# Substitutions in a nanobody against the UPF0225 protein Snas_3208

The target is Snas_3208 from Actinomycetes, possibly a single domain of it: MSPALTDCPCGSGDGFDACCGRLHAGGNAATAEALMRSRYSAFATGDAAYLLRTWHASTRPRRLDLDAATTWTRLEIVAVSEGSLFHREGTVTFAAHHVRGGRVGVQRETSRFVREADQWFYVDGVG

The starting binder is a 126-residue nanobody: QVQLVESGGGLVQAGGSLRLSCAASGRTSSIYVMGWYRQAPGKQRELVAAIFGMNAKIYGDFVKGRFTISRGNAKNTVYLQMNSLSVEDTAVYYCAAAVSSRDYSRVYEPSFYDYWGQGTQVTVSS

Predicted starting complex, target first:
Amino acid sequence: MSPALTDCPCGSGDGFDACCGRLHAGGNAATAEALMRSRYSAFATGDAAYLLRTWHASTRPRRLDLDAATTWTRLEIVAVSEGSLFHREGTVTFAAHHVRGGRVGVQRETSRFVREADQWFYVDGVG
Amino acid sequence: QVQLVESGGGLVQAGGSLRLSCAASGRTSSIYVMGWYRQAPGKQRELVAAIFGMNAKIYGDFVKGRFTISRGNAKNTVYLQMNSLSVEDTAVYYCAAAVSSRDYSRVYEPSFYDYWGQGTQVTVSS
């Protein structure tokens, strides 16, 4: 019998429904890091609509496909700058681990976030 | 500076497949977007596919699921797998890279890309 909760792909240690799943279902991320974790989970589960919905309009592509051949296996949050309830901007540096075609890899990015109308949005990556 | 070299073009019968490769060298850590464009005689360059971030992908409308862009895990290489080719796909295919702007709304514009390869010819015969 399966567990009542599935661990969140983002690696927070919480079940998906209480973590990124709440945000995918319509909740607001309280911090830039929470939004980053929820976007990672959307990449891991193939939810392009969530990624577009949380993308700031100034840099959002018109549409987005995700690579079904890539399995995202682990998210590591390396650093966070600002991005709290009292900030309007923040950055999150992360390493996202994956397997594609039987080969392991790591995608590293510092992502920039802004808060508008009490909602955090992804803007772009640096580095 | 970044240098881009395409390979894998050639002659193929309609219904067939080709895989294009683009190897990037130079200051490749500064590349935000890599993409493929094509140009048929008498036409402007048009986006075939772009890849960025955590392997997020964008395709031109004409692709309709026939082509797949991908990134090499440990290499500065992107690939374009082209399946179900038709004579309308005959064109020079160019690899492109953007290093100067992170405005992903502009990935559909040739002016967004700072570096271009010399192109590789794909010819589809009926």

Numbering is sequential along each chain. The site includes a hydrophobic cluster (target Y40, F43, W72, F94 and A96), a loop spanning W55 to T70, and a terminal strand around D124. The binder's CDR2 meets the cluster and loop, while CDR3 meets the loop and strand.

Nothing here has been assayed: all structures and effects on binding are computed predictions. Each step modifies the incumbent, the best design so far.

## Step 1: M54Y

Binder M54, in CDR2, rests in the hydrophobic cluster. Next to the incumbent, the tyrosine variant is predicted to bind far worse. It yields no reliable pose, but a rigid ring with a polar tip may fit poorly where flexible methionine can adapt.

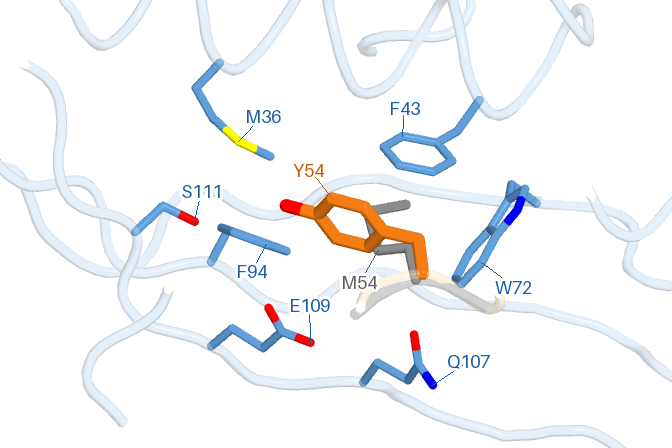
M54Y near target F43, W72 and F94, with the old side chain gray, the new one orange and target residues blue. In every panel, a dashed line is a polar contact in that particular model; the text follows the consensus of the predictions, so the two can differ.

## Step 2: A56G

Binder A56, in CDR2, touches target L64. When glycine is modeled, the complex is destabilized. Its geometry is uncertain, though losing the methyl group plausibly removes a nonpolar contact and loosens the backbone.

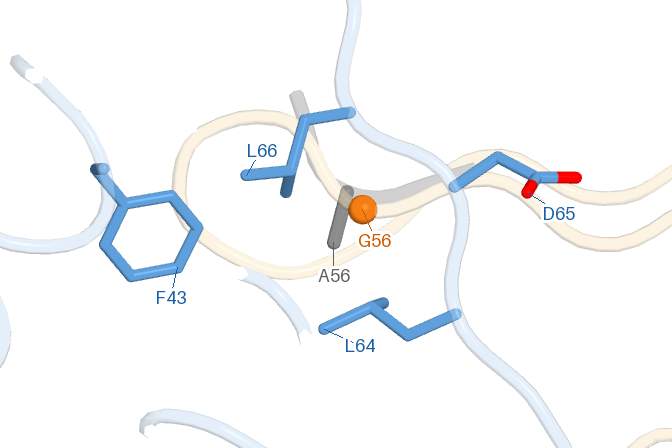
A56G beside target F43, L64, D65 and L66.

## Step 3: Y108Q

Binder Y108, in CDR3, lies against target R62. With glutamine, binding is expected to stay about level, so the incumbent stands. Q108 only grazes target R62 and R63, while binder F52 gains contact with target P61. The ring appears dispensable in this background.

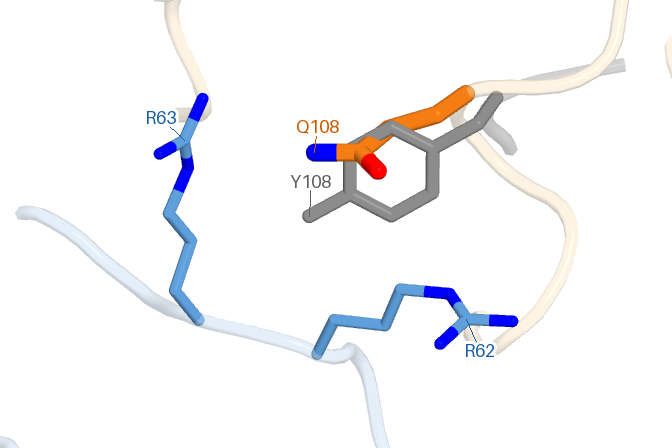
Y108Q beside target R62 and R63.

## Step 4: S105N

Binder S105, in CDR3, shares a backbone hydrogen bond with target T59. When asparagine is introduced, predicted binding weakens. No dependable pose emerges, but the larger side chain may crowd the closely paired backbones.

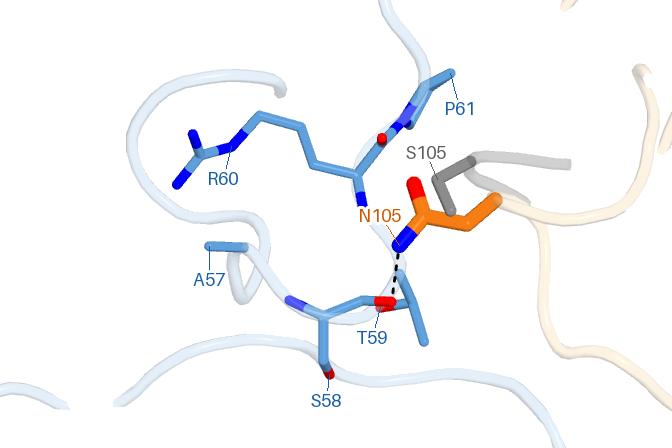
S105N along target residues A57 to P61.

## Step 5: K57L

Binder K57, in CDR2, pairs backbones with target D65 and forms a salt bridge with D67, but sits near the target's positive R100. Computationally, the leucine variant binds far more favorably, and it becomes the incumbent.

L57 keeps the backbone bond and lies along target D65, L66 and D67. Elsewhere, binder R102 loses its hydrogen bond to target G125. Added nonpolar contact with L66 and relief of charge repulsion probably outweigh both that loss and the missing salt bridge.

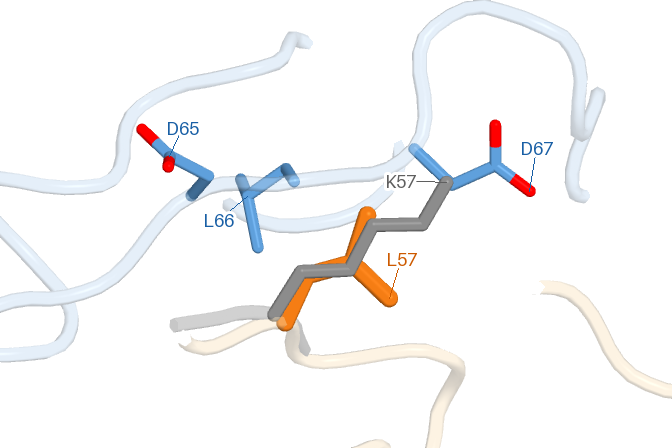
K57L beside target D65, L66 and D67.

## Step 6: G53P

The backbone of binder G53, in CDR2, hydrogen-bonds to target Q107. The predicted verdict on proline is an equivalent binder, which is not kept. P53 lacks that bond and merely brushes target Q107 and E109. Binder F52 reaches target P61 and binder R102 regains its bond to G125, perhaps compensating.

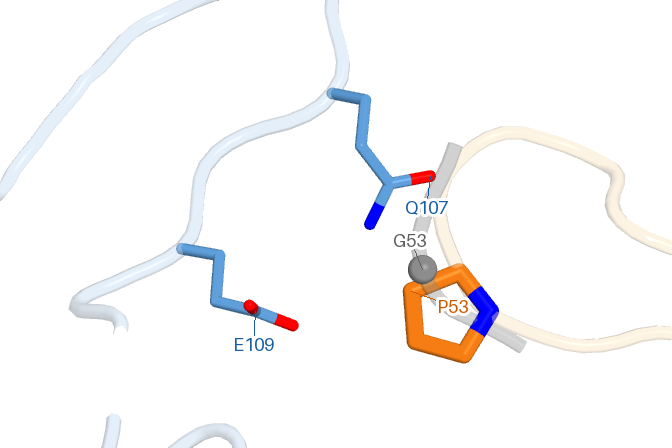
G53P beside target Q107 and E109.

## Step 7: A56F

Phenylalanine replaces binder A56, whose methyl group meets target L64. Next to the incumbent, this variant is predicted to bind worse. F56 reaches target F43 and W55 as well as L64, so contacts alone do not explain the decline. Accommodating the ring may strain the fit.

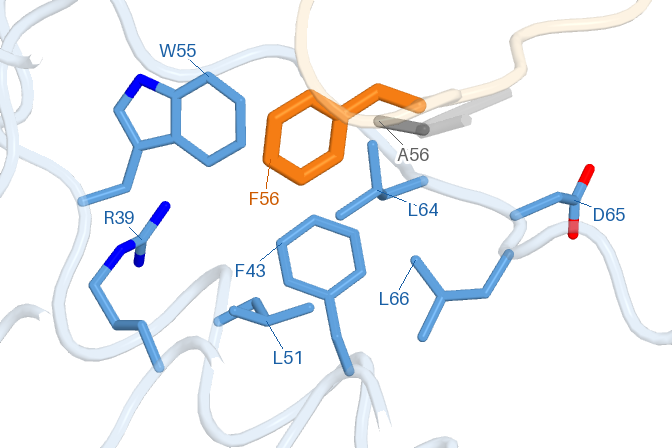
A56F among target residues including F43, W55 and L64.

## Step 8: I58K + Y108F

Binder I58, in CDR2, skims target P61 and R63, while binder Y108 leans on target R62. When the pair of substitutions is modeled, the complex is greatly destabilized and cannot be placed reliably. Since position 108 tolerates glutamine, suspicion falls on lysine near the target's arginines, although neither substitution is isolated.

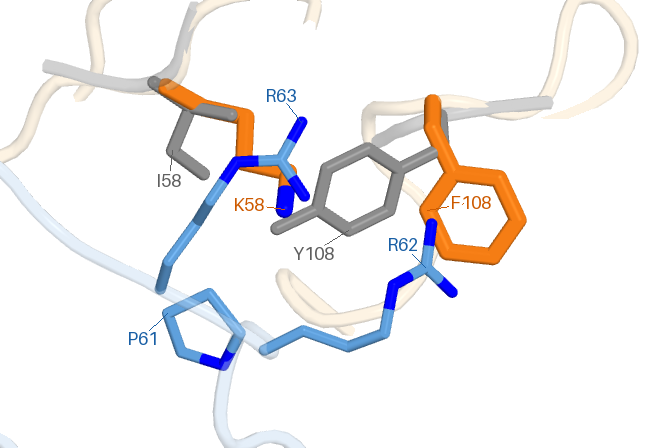
I58K + Y108F overlaid on the earlier design's pose, with target P61, R62 and R63.

## Step 9: A98I + D103N

In the binder's CDR3, A98 has no lasting target contact and D103 touches target T59. With both substitutions, binding is expected to stay about level, and neither is retained. I98 remains uninvolved. N103 keeps the T59 contact and hydrogen-bonds to the backbone of target S58, without evident net benefit.

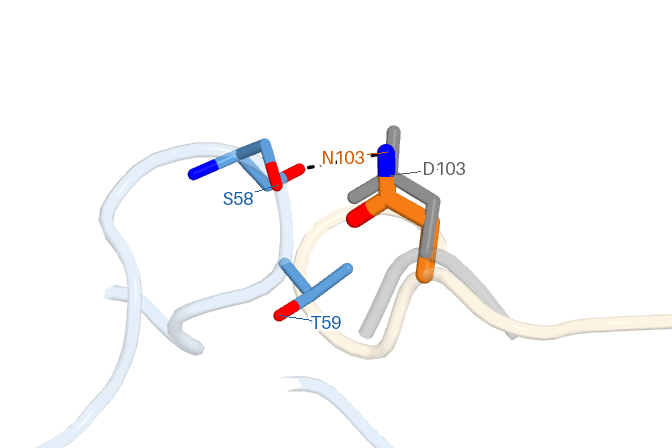
D103N beside target S58 and T59.

## Step 10: Y32K

Binder Y32, in CDR1, lightly touches target G125 and G127. When lysine is introduced, predicted binding strengthens, giving a new incumbent. K32 only grazes G127, but binder S101 gains a hydrogen bond to the G125 backbone. The benefit may be indirect, with CDR3 settling better against the terminal strand.

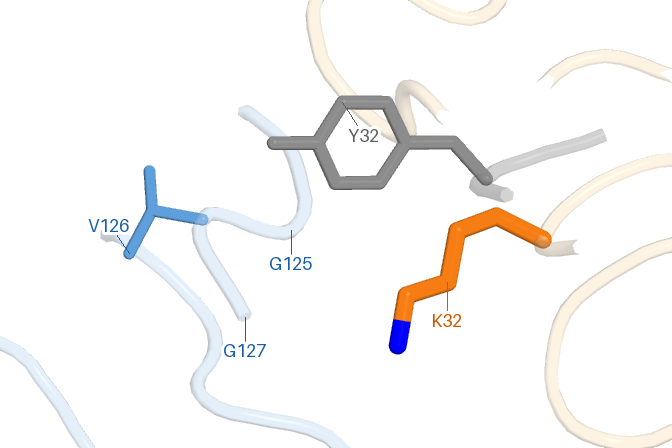
Y32K beside target G125, V126 and G127.

## Step 11: M54W + I58M

Binder M54 now contacts target Q107 as well as the cluster, and binder I58 rests on target P61. Computationally, the double variant binds far less favorably than the incumbent.

W54 adds contact with target M36, and M58 with target R63, so the new contacts do not explain the result. Together with M54Y, it suggests that the cluster accommodates large rings poorly, though I58M may contribute.

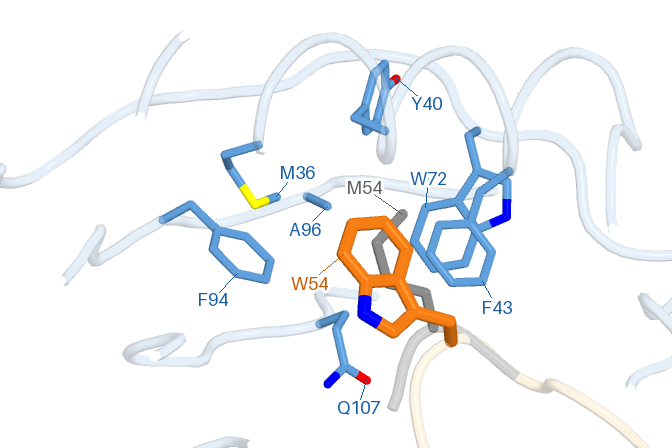
M54W among target M36, Y40, F43, W72, F94, A96 and Q107.

## Step 12: F52L + I58V

In the binder's CDR2, F52 contacts target W55 and I58 contacts target P61. The predicted verdict is an improved binder, and both substitutions enter the incumbent.

L52 only brushes target L64, while V58 keeps the P61 contact. Binder Y108 now also meets P61 and hydrogen-bonds to the backbone of target R62. Smaller side chains may let CDR3 approach the target loop, but neither substitution can be credited alone.

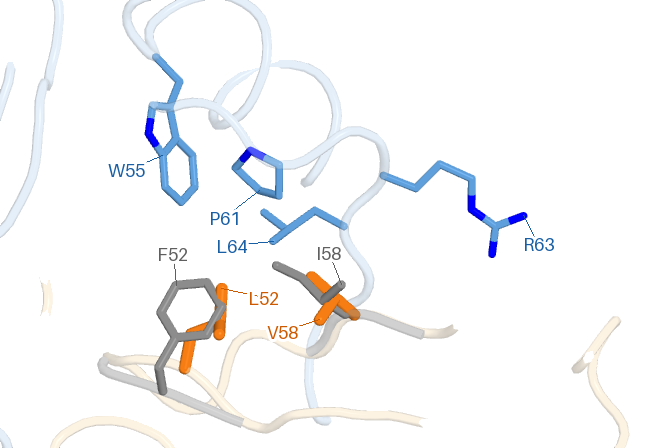
F52L + I58V with target W55, P61, R63 and L64.

## Step 13: R102F

Binder R102, in CDR3, touches target V126 and forms a salt bridge with D124, despite the nearby positive R112. Next to the incumbent, the phenylalanine variant is predicted to bind far worse.

F102 still touches D124 but cannot pair with its charge. Binder S101 loses its backbone pairing with target G125, and contacts with target Q107 and P61 are also lost from binder M54 and V58. Unlike the salt bridge at position 57, this one appears to support the surrounding interface.

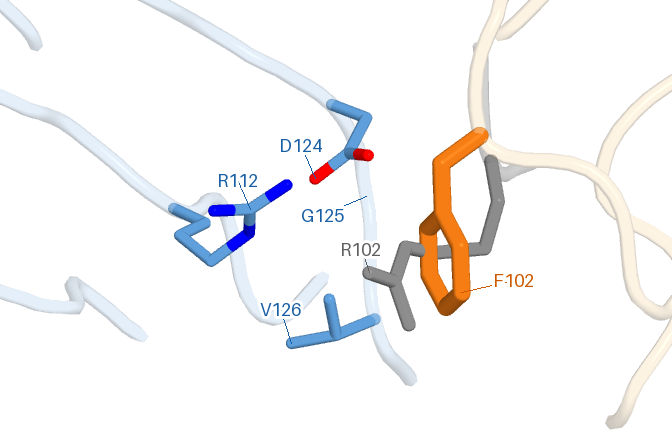
R102F with target R112, D124, G125 and V126.

## Step 14: V58I + S105T

Binder V58 touches target P61, and binder S105 pairs backbones with target T59. When these substitutions are modeled, the complex is destabilized. I58 still meets P61, but binder Y108 no longer does, and T105 lacks the backbone bond. As with S105N, extra bulk may disturb the pairing, although restoring isoleucine could also matter.

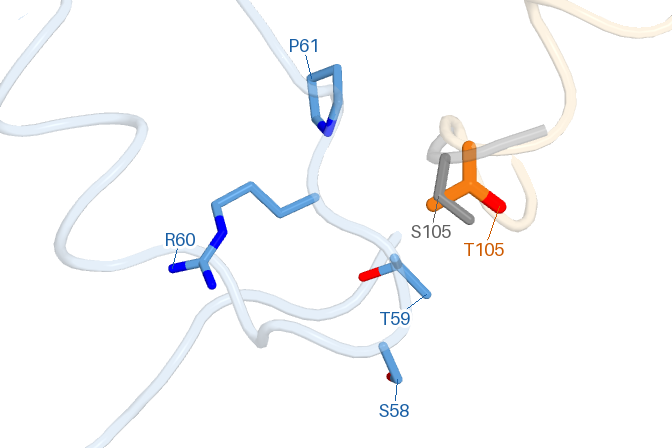
S105T along target residues S58 to P61.

## Step 15: A56D

Aspartate replaces binder A56 beside target L64. Binding is expected to decrease sharply relative to the incumbent. No trustworthy pose results, but burying a charge against a nonpolar surface is probably costly. Alanine thus outranks smaller, larger and charged replacements.

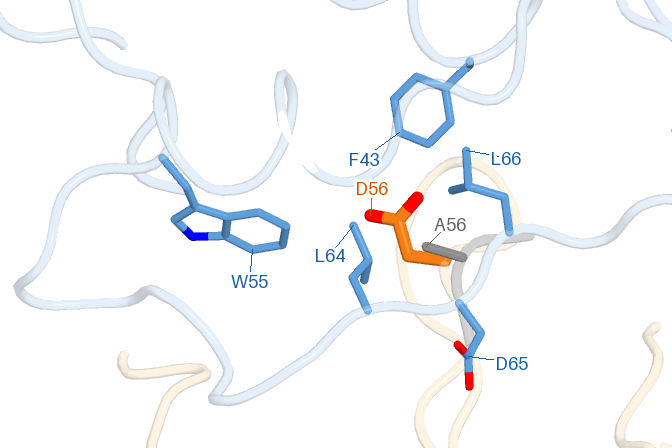
A56D near target F43, W55 and L64 to L66.

## Step 16: G53N

Binder G53 now makes only glancing contact with target Q107. When asparagine is introduced, predicted binding persists about unchanged, and the incumbent stays. Binder N53 and N55 gain hydrogen bonds to target E109 and Q107, respectively, while binder M54 loses side-chain contact with Q107. These changes may cancel.

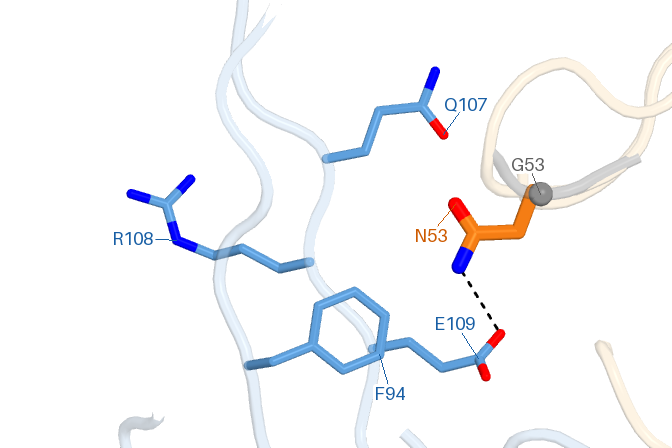
G53N with target F94, Q107, R108 and E109.

## Step 17: Y59T + S101K

Binder Y59, in CDR2, lies against target D65, while binder S101, in CDR3, hydrogen-bonds to target G125 through both backbone and side chain. Computationally, this variant binds far less favorably than the incumbent.

The new threonine bonds through its backbone to target R63, but K101 makes no lasting contact. Despite gains elsewhere, binder M54 loses target A96 and Q107, and binder N55 loses its bond to target T70. Both binder loops seem disturbed, and the two substitutions' effects cannot be separated.

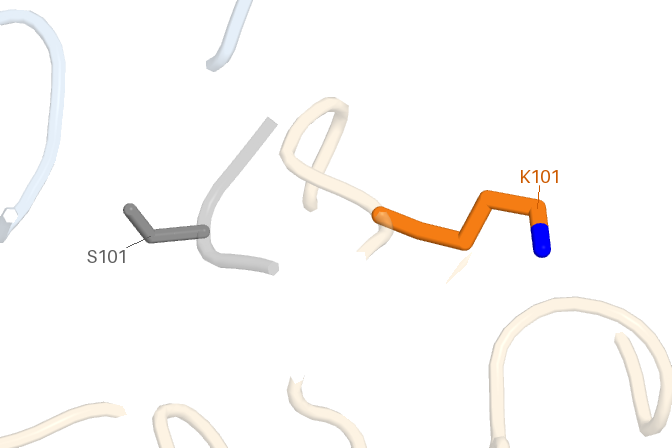
S101K with the old binder overlaid on the new pose, where no target residue is near enough to draw.

## The resulting design: Y32K + F52L + K57L + I58V

The best design overall is the incumbent from step 12: QVQLVESGGGLVQAGGSLRLSCAASGRTSSIKVMGWYRQAPGKQRELVAAILGMNALVYGDFVKGRFTISRGNAKNTVYLQMNSLSVEDTAVYYCAAAVSSRDYSRVYEPSFYDYWGQGTQVTVSS

It is predicted to bind far better than the start, and its interface is modeled with confidence.

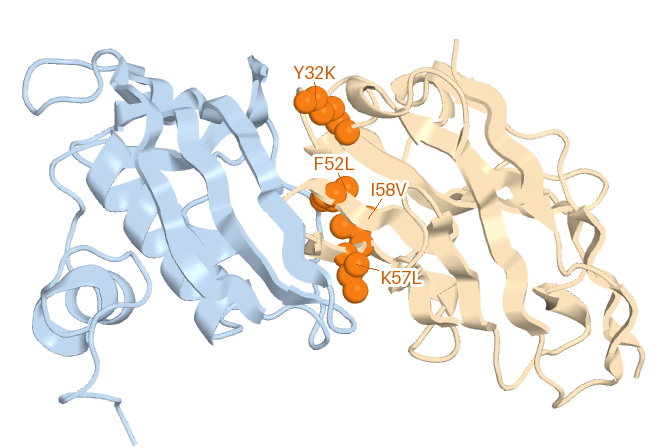
The final complex, with the target pale blue, the binder pale orange and side chains that differ from the start as orange spheres.

## What this target wants from a binder

In CDR2, the predictions favor nonpolar side chains of modest size: flexible M54 in the hydrophobic cluster, small A56 against target L64, and uncharged L57 along target D65 to D67. Binder N55 adds hydrogen bonds to target D67 and T70, though it is never varied. Binder L52 and V58 are favored as a pair, and position 53 tolerates proline or asparagine.

In CDR3, the predictions favor close polar contacts: small serines at 101 and 105 pairing with the backbones of target G125 and T59, and arginine at 102 facing target D124. Binder Y104 and Y108 lie along the target loop. In CDR1, lysine is preferred to tyrosine at 32.

The predictions argue against large rings at binder positions 54, 56 and 102, glycine or negative charge at 56, lysine at 57 and extra bulk at 105. Lysine at 58 or 101 is also suspect, although that evidence comes only from paired substitutions.